# Shaping a minibinder for a Rhodococcus methyltransferase

Target sequence, from Rhodococcus release factor glutamine methyltransferase: MLLRLPGVYPPQADTWLLAQVLASQKLGPRSRVLDLCTGTGALSLGALAAGAGRVTAVDLSRRARLNTRLNAAMHRRSIRVVRAAT

Starting sequence of the 94-residue minibinder: MKEVKFEVESKNYDKIFSETVKEFSKVVFEYGEEIKKGAQAIVYSDKKGDEIYARIFLSSEKIAKILAKAFKKVVEKNGLKFEEEDIKEVKVNN

Folding the sequences together gives this model.
Amino acid sequence: MLLRLPGVYPPQADTWLLAQVLASQKLGPRSRVLDLCTGTGALSLGALAAGAGRVTAVDLSRRARLNTRLNAAMHRRSIRVVRAAT
Amino acid sequence: MKEVKFEVESKNYDKIFSETVKEFSKVVFEYGEEIKKGAQAIVYSDKKGDEIYARIFLSSEKIAKILAKAFKKVVEKNGLKFEEEDIKEVKVNN
């Protein structure tokens, strides 16, 4: 189940396509994935499910970062969430 | 879906990743509205033997070039040797 807070950019068709691409990779405990403009964290969760050892999610939106932390908690996963900054 | 691939030799995997996060954070800050219309993931794989494969998966060639430039900046700042491959179309396995 994926929560989406009001104002958070929803997963797109390309989000799900890329999740499928990651599932076809040989990801493992030493793989690290960087998810840019994570929104809800959908792709980040997909990367962990594909076997990635560590996922970092970047977003400028505070609401998106909160949404990602909530989805990570619901799925009992750890995602490092970073604010985009100059 | 497109892929840009870099191969980099480094014993400082964690450092390169951390610096990449910083540089890519700047790109998100400047281009976030365009980036969020597509999907982007950067996959770092560490083979034992100190190689870093950075694979950038994008739906936008413009953003791919910007992210590739940002990654090259990290690699060059650290005096690292790298190989960059042409942008390739990626198929999804069923």
């Amino acid at each position: 189940m994926l929560l989406r807070l009001p104002g958070v950019y929803p997963p797109q068709a390309d989000t799900w396509l890329l999740a499928q691409v990651l599932a076809s990779q040989k990801l493992g405990p030493r793989s690290r994935v960087l998810d840019l403009c994570t929104g809800t964290g959908a792709l980040s969760l997909g990367a962990l499910a594909a076997g990635a050892g560590r996922v970092t999610a970047v977003d400028l939106s505070r609401r998106a970062r909160l949404n990602t932390r909530l989805n990570a908690a619901m799925h009992r996963r750890s995602i490092r969430v970073v604010r985009a900054a100059t | 879906m497109k892929e840009v691939k870099f191969e980099v030799e480094s014993k400082n995997y964690d450092k390169i990743f951390s610096e990449t996060v910083k540089e890519f954070s700047k790109v998100v800050f400047e281009y976030g509205e365009e980036i969020k219309k597509g999907a982007q993931a950067i996959v770092y794989s560490d083979k034992k033997g100190d190689e870093i494969y950075a694979r950038i998966f994008l739906s936008s060639e413009k953003i791919a070039k910007i992210l590739a430039k940002a990654f090259k900046k990290v690699v060059e700042k650290n005096g690292l040797k790298f190989e960059e491959e042409d942008i390739k179309e990626v198929k999804v396995n069923n």

The site centered on a target strand running from Ser31 to Leu36, which paired with the binder's second strand. On one side, the binder's first helix lay across target Leu34 and Leu36 and reached Leu60 and the Ala84–Thr86 loop. On the other, the binder's sheet and loops met a target helix bearing Asp14, Leu17, Leu18 and Val21.

Every structure and outcome here was computed, and none was measured. Each design was built on the best one so far, which we will call the reference, and compared with it.

## 1. Val28→Ile + Val43→Ile

This pair was predicted to impair binding. In the first helix, Val28 had nestled among target Leu36, Cys37, Val58 and Ala84, whereas isoleucine met only Cys37 and Leu60. In the second strand, Ile43 gained a backbone hydrogen bond to target Leu34, and the whole binder shifted. The extra bulk may have unseated the helix, though neither swap was tried alone.

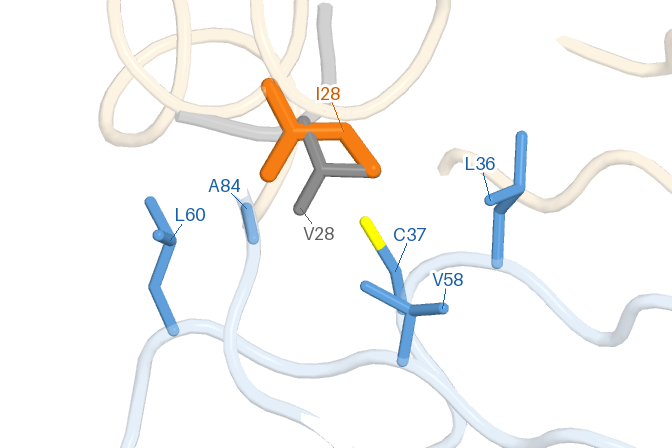
Val28→Ile, with the old side chain in gray, the new one in orange, and target Leu36, Cys37, Val58, Leu60 and Ala84 in blue. In every panel, a dashed line is a polar contact in that particular model; the discussion ignores those that don't recur across predictions.

## 2. Phe17→Gln + Ala39→Asn + Tyr44→Val + Lys48→Pro

Predicted affinity decreased sharply. Gln17 hydrogen-bonded to target Arg32, where phenylalanine had rested, but Val44 lost the backbone bond to that arginine. In the loop, Asn39 gave up alanine's contacts with target Asp14 and Leu18. Proline, which lacks a backbone NH, may also have disturbed the second strand.

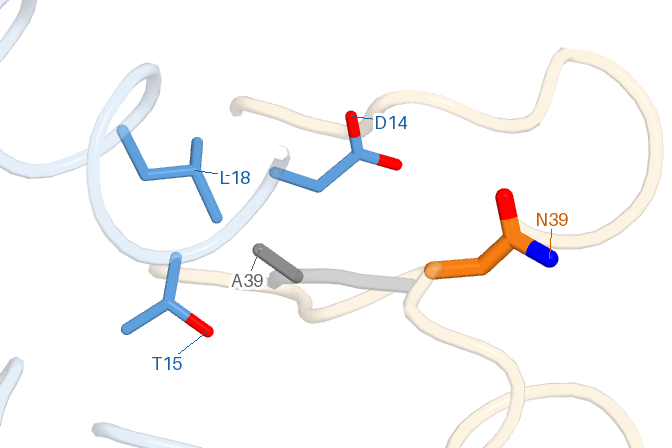
Ala39→Asn beside target Asp14, Thr15 and Leu18.

## 3. Phe29→Asp + Ile42→Val

The result was a poorer predicted binder. The ring of Phe29 had extended from the first helix over target Leu60 and Ala84–Thr86, a patch that aspartate only grazed. Val42 kept the backbone bond to target Leu34 but no longer reached Leu36. Both swaps removed nonpolar contact, a plausible cause of the decline.

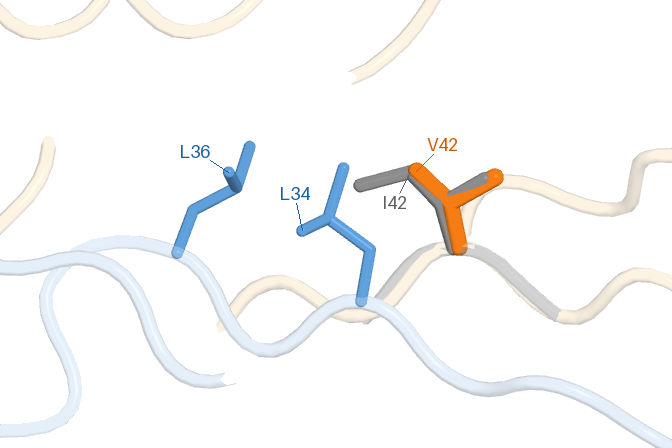
Ile42→Val with target Leu34 and Leu36.

## 4. Tyr44→Ile + Asp46→Lys

These second-strand swaps were predicted to improve binding, and both were carried into a new reference. Ile44 preserved the backbone bond to target Arg32, while Lys46 gave up a salt bridge to Arg30, so the local contacts did not explain the gain. It may have come from elsewhere: binder Gln40 now paired with the backbone of target Leu36, and binder Ser45 hydrogen-bonded to target Ser31.

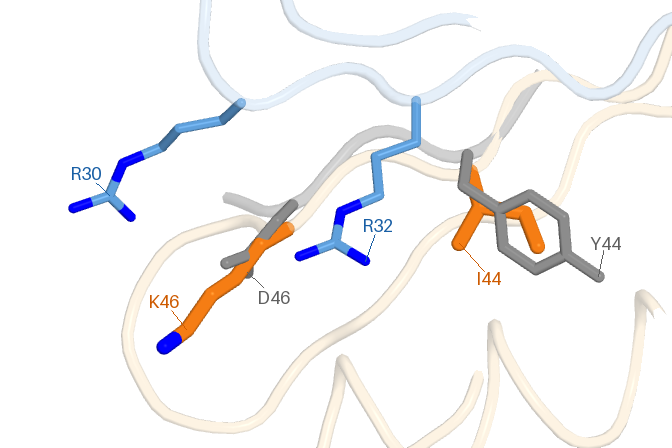
Tyr44→Ile + Asp46→Lys with target Arg30 and Arg32.

## 5. Ser25→Trp + Phe29→Tyr + Gln40→Tyr + Ile44→His

This design scored far below the reference. Tyr40 and His44 retained their backbone bonds to the target strand, which pointed toward trouble in the binder's helix. There, Trp25 leaned on target Ala84 but lost serine's hydrogen bond to the Ala85 backbone. Tyr29 made no lasting contact where phenylalanine had covered target Leu60, Ala85 and Thr86.

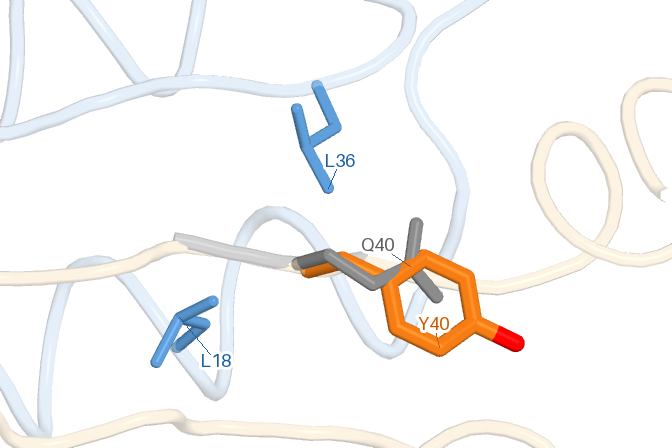
Gln40→Tyr near target Leu18 and Leu36.

## 6. Tyr13→Trp + Phe29→Lys

Together, these helix swaps were expected to reduce affinity. Trp13 lay against target Arg30 and Arg32 but lacked tyrosine's hydrogen bond to the Arg30 backbone. Lys29 merely brushed target Leu60. Either charge at position 29 had now accompanied a loss, suggesting a preference for a hydrophobic side chain, although other swaps were present each time.

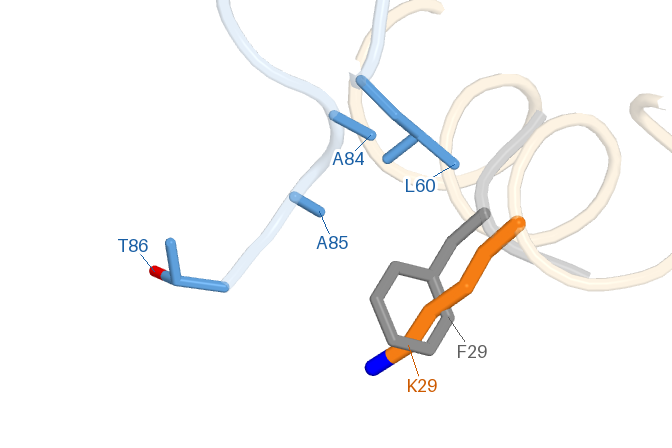
Phe29→Lys with target Leu60, Ala84, Ala85 and Thr86.

## 7. Gln40→Lys + Ser45→Ala + Leu58→Ser + Ser59→Lys

Predicted affinity increased greatly, and the design became the reference with all four swaps. In the loop before the second strand, Gln40 had engaged only target Leu36. Lys40 formed a salt bridge with target Asp35, lay along Asp14 and Leu18, and made hydrogen bonds to Asp14 and the Leu36 backbone. Lysine's nonpolar stem and positive tip seemed well suited to this mix of leucines and acids. Lys59 traded serine's hydrogen bond to target Asp14 for a place against Asp14 and Leu17, while position 58 stayed out of the interface.

The strand pairing also slid by one residue. Binder Ala41, Val43 and Ala45 now bonded to the backbones of target Leu36, Leu34 and Arg32, and binder Ile42 faced target Leu18, Leu22 and Leu43. With so much changing, this design alone could not assign the credit.

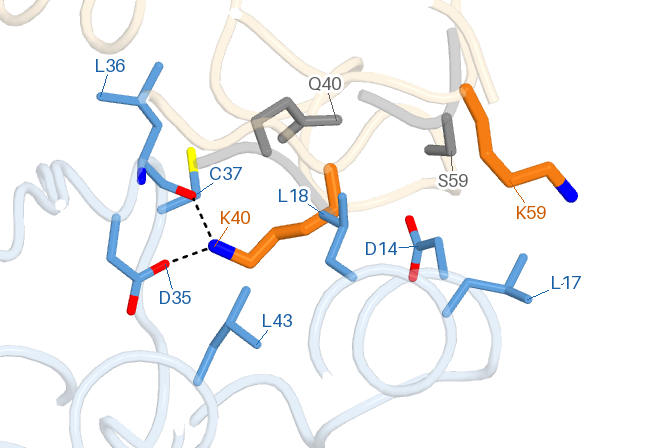
Gln40→Lys + Ser59→Lys among target Asp14, Leu17, Leu18, Asp35 and Leu36.

## 8. Met1→Phe + Ser25→Glu + Lys40→Gln + Val43→Gln

This was a much poorer predicted binder. Phe1 added contact with target Asp14, but Gln40 lost the Asp35 salt bridge and hardly engaged its surroundings. Gln43 no longer paired with target Leu34, and Glu25 lost serine's bonds to the backbone of target Arg83 and Ala85. The damage was probably shared among loop, strand and helix.

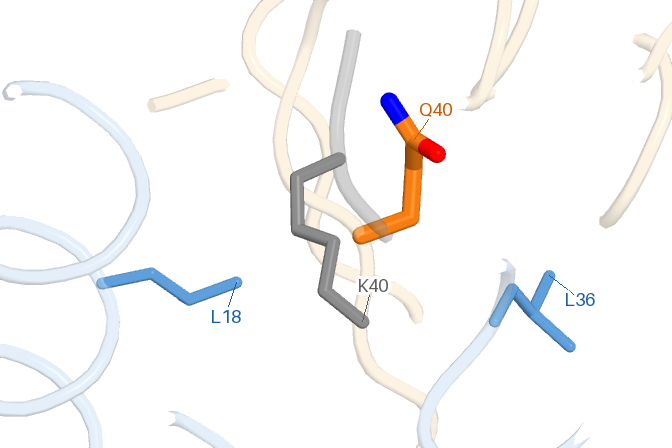
Lys40→Gln near target Leu18 and Leu36, with the old binder superimposed on the new pose.

## 9. Met1→Ala + Val21→Phe + Lys40→Glu + Arg55→Tyr

The combination was predicted to impair binding severely. Glu40 placed a negative charge near target Asp35, likely turning attraction into repulsion. Ala1 no longer reached target Leu17 and Leu18, and Tyr55 lost arginine's hydrogen bond to Gln25. Phe21 spread toward target Val58, Ala84 and Ala85, but any benefit was outweighed.

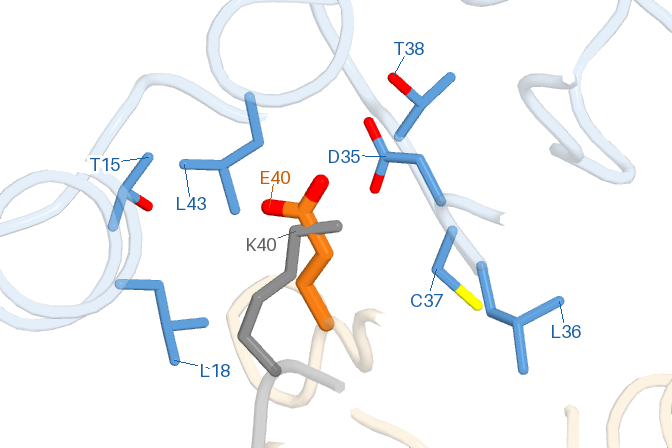
Lys40→Glu with target Asp35, Cys37, Thr38 and Leu43.

## 10. Phe24→Asp + Ala41→Gly + Ala45→Met + Lys59→Phe

Predicted affinity was essentially unchanged, and the reference stayed. Gly41 and Met45 maintained the strand pairing, as one might expect of bonds made by the backbone. Phe59 added contact with target Leu18, while Asp24 still sat against Leu34 and Leu36, an unlikely home for a charge. Gains and losses may have canceled.

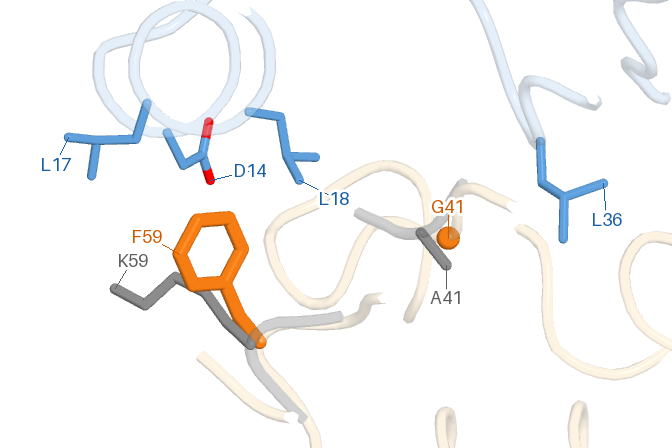
Lys59→Phe + Ala41→Gly with target Asp14, Leu17, Leu18 and Leu36.

## 11. Ser25→Asn + Lys40→Val + Val43→Thr + Asn93→Arg

These swaps were expected to reduce affinity substantially. Val40 paired with the backbone of target Leu36 but offered Asp35 no charge. Thr43 lost the pairing with target Leu34, and Asn25 did not reproduce serine's hydrogen bonds. Arg93, near the binder's end, found no steady partner and probably mattered less.

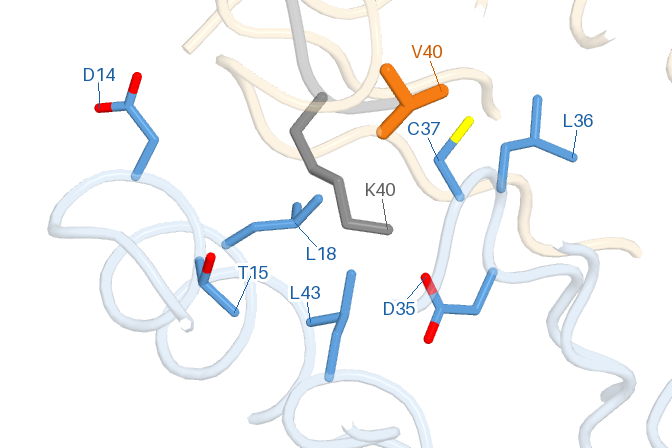
Lys40→Val among target Asp14, Leu18, Asp35 and Leu36.

## 12. Phe17→Glu + Lys47→Glu

The design scored about level with the reference and was not kept. Phe17 had rested on target Arg32, and glutamate made salt bridges to Arg32 and Arg54. Glu47 added a backbone bond to target Arg30. Why so little effect? Perhaps the new interactions only repaid the cost of stripping water from polar groups.

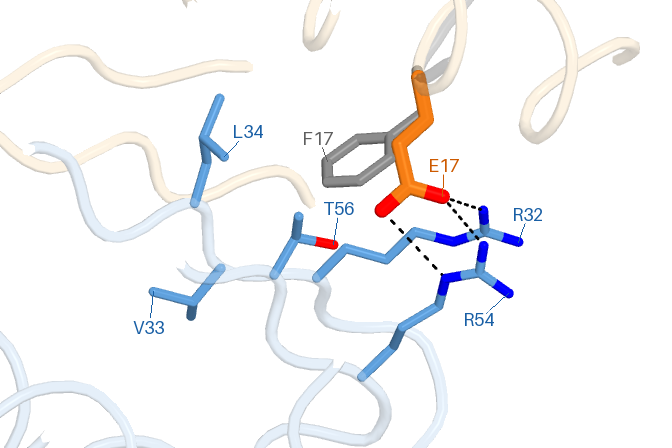
Phe17→Glu near target Arg32, Leu34, Arg54 and Thr56.

## 13. Lys36→Arg + Ala41→Ser

This pair left predicted binding much as it was, so the reference held. Like lysine, Arg36 in the first helix lay against target Tyr9 and Cys37 and bonded to Tyr9 through its backbone. Ser41 retained the pairing with target Leu36. These conservative swaps apparently did the same jobs as the originals.

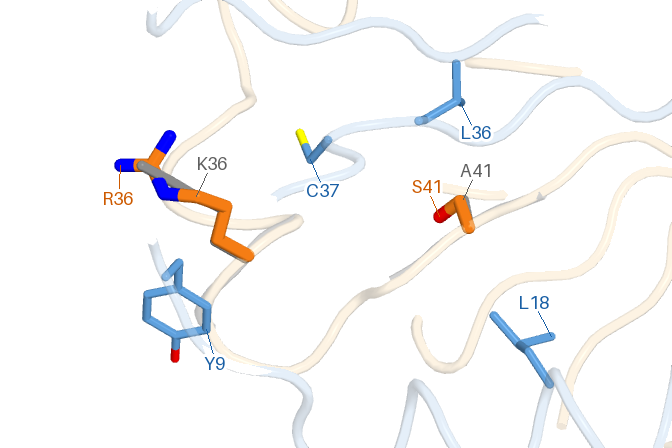
Lys36→Arg + Ala41→Ser with target Tyr9, Leu18, Leu36 and Cys37.

## 14. Tyr13→Gln + Val21→Lys + Val28→Phe + Val43→Ile

A large decrease in predicted affinity followed. Gln13 lost tyrosine's hold on target Arg30 and Arg32. Lys21 gave up contact with target Thr56 and Val82 and brought a positive charge close to Arg80. Phe28 reached toward target Asp59 and Leu60 at the expense of Leu36 and Ala84. Since Ile43 kept its strand pairing, the helix swaps seemed the likelier cause.

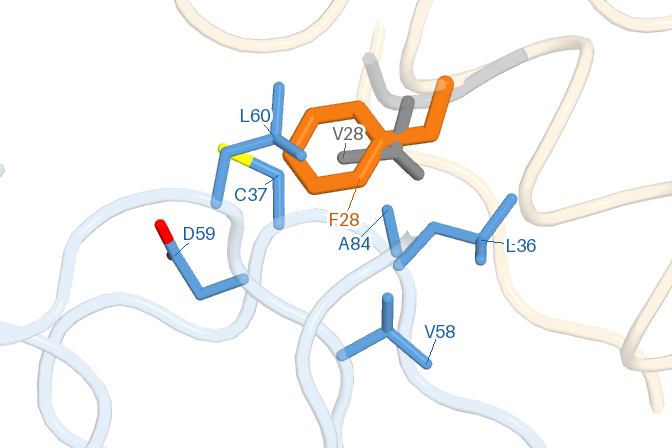
Val28→Phe with target Leu36, Cys37, Val58, Asp59, Leu60 and Ala84.

## 15. Lys40→Val + Lys46→His

This design scored below the reference. His46 gained a hydrogen bond to target Arg30, which lysine had only skimmed. Val40 again settled on target Leu36, giving up the Asp35 salt bridge and the contacts with Asp14 and Leu18. With just one accompanying swap, this was the clearest suggestion that Lys40 mattered.

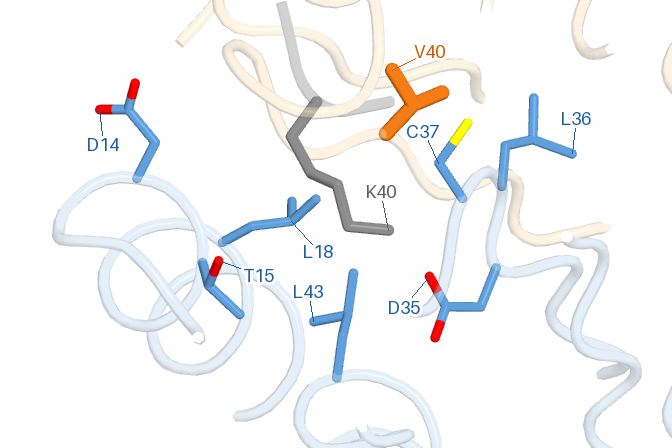
Lys40→Val beside target Asp14, Leu18, Asp35 and Leu36.

## 16. Phe17→Glu + Arg55→Lys

No appreciable change in affinity was predicted, and neither swap was retained. In the third strand, Lys55 preserved arginine's hydrogen bond to target Gln25. Glu17 replaced the ring's contact with salt bridges to target Arg32, Arg54 and Arg80. Once more, added charge pairs at this patch came with no net gain.

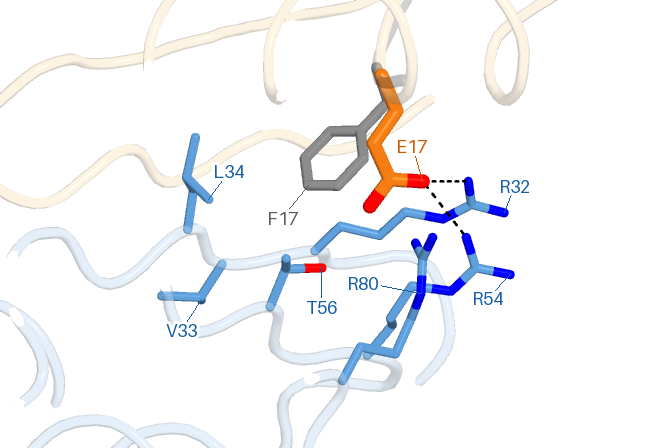
Phe17→Glu with target Arg32, Arg54 and Arg80.

## The final design and what the target wanted

The best was design 7, a far better predicted binder than the start. It carried Gln40→Lys + Tyr44→Ile + Ser45→Ala + Asp46→Lys + Leu58→Ser + Ser59→Lys.

Final sequence: MKEVKFEVESKNYDKIFSETVKEFSKVVFEYGEEIKKGAKAIVIAKKKGDEIYARIFSKSEKIAKILAKAFKKVVEKNGLKFEEEDIKEVKVNN

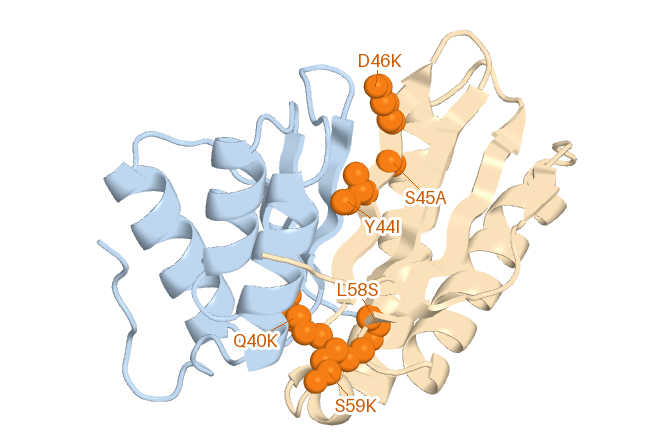
The final complex, with the target in pale blue, the binder in pale orange, and side chains that differ from the start as orange spheres.

The predictions favored a binder that paired with the target strand through positions 41, 43 and 45, with Lys40 reaching target Asp35. Every design that replaced this lysine fared worse. Position 41 appeared to tolerate other small residues and position 45 a methionine, whereas polar residues at 43 accompanied lost pairing, always alongside the loss of Lys40.

Along the binder's first helix, the predictions favored Tyr13 and Ser25 for hydrogen bonds to the target backbone, compact valines at 21 and 28, and Phe29 over target Leu60. Binder positions 17, 36 and 55 seemed more forgiving, and extra salt bridges from position 17 brought no evident benefit.

Because the swaps came in groups, these preferences remained inferences. On that evidence, the things to avoid were a neutral or acidic residue at binder position 40, a charge at 21 or 29, and added bulk at 25 or 28.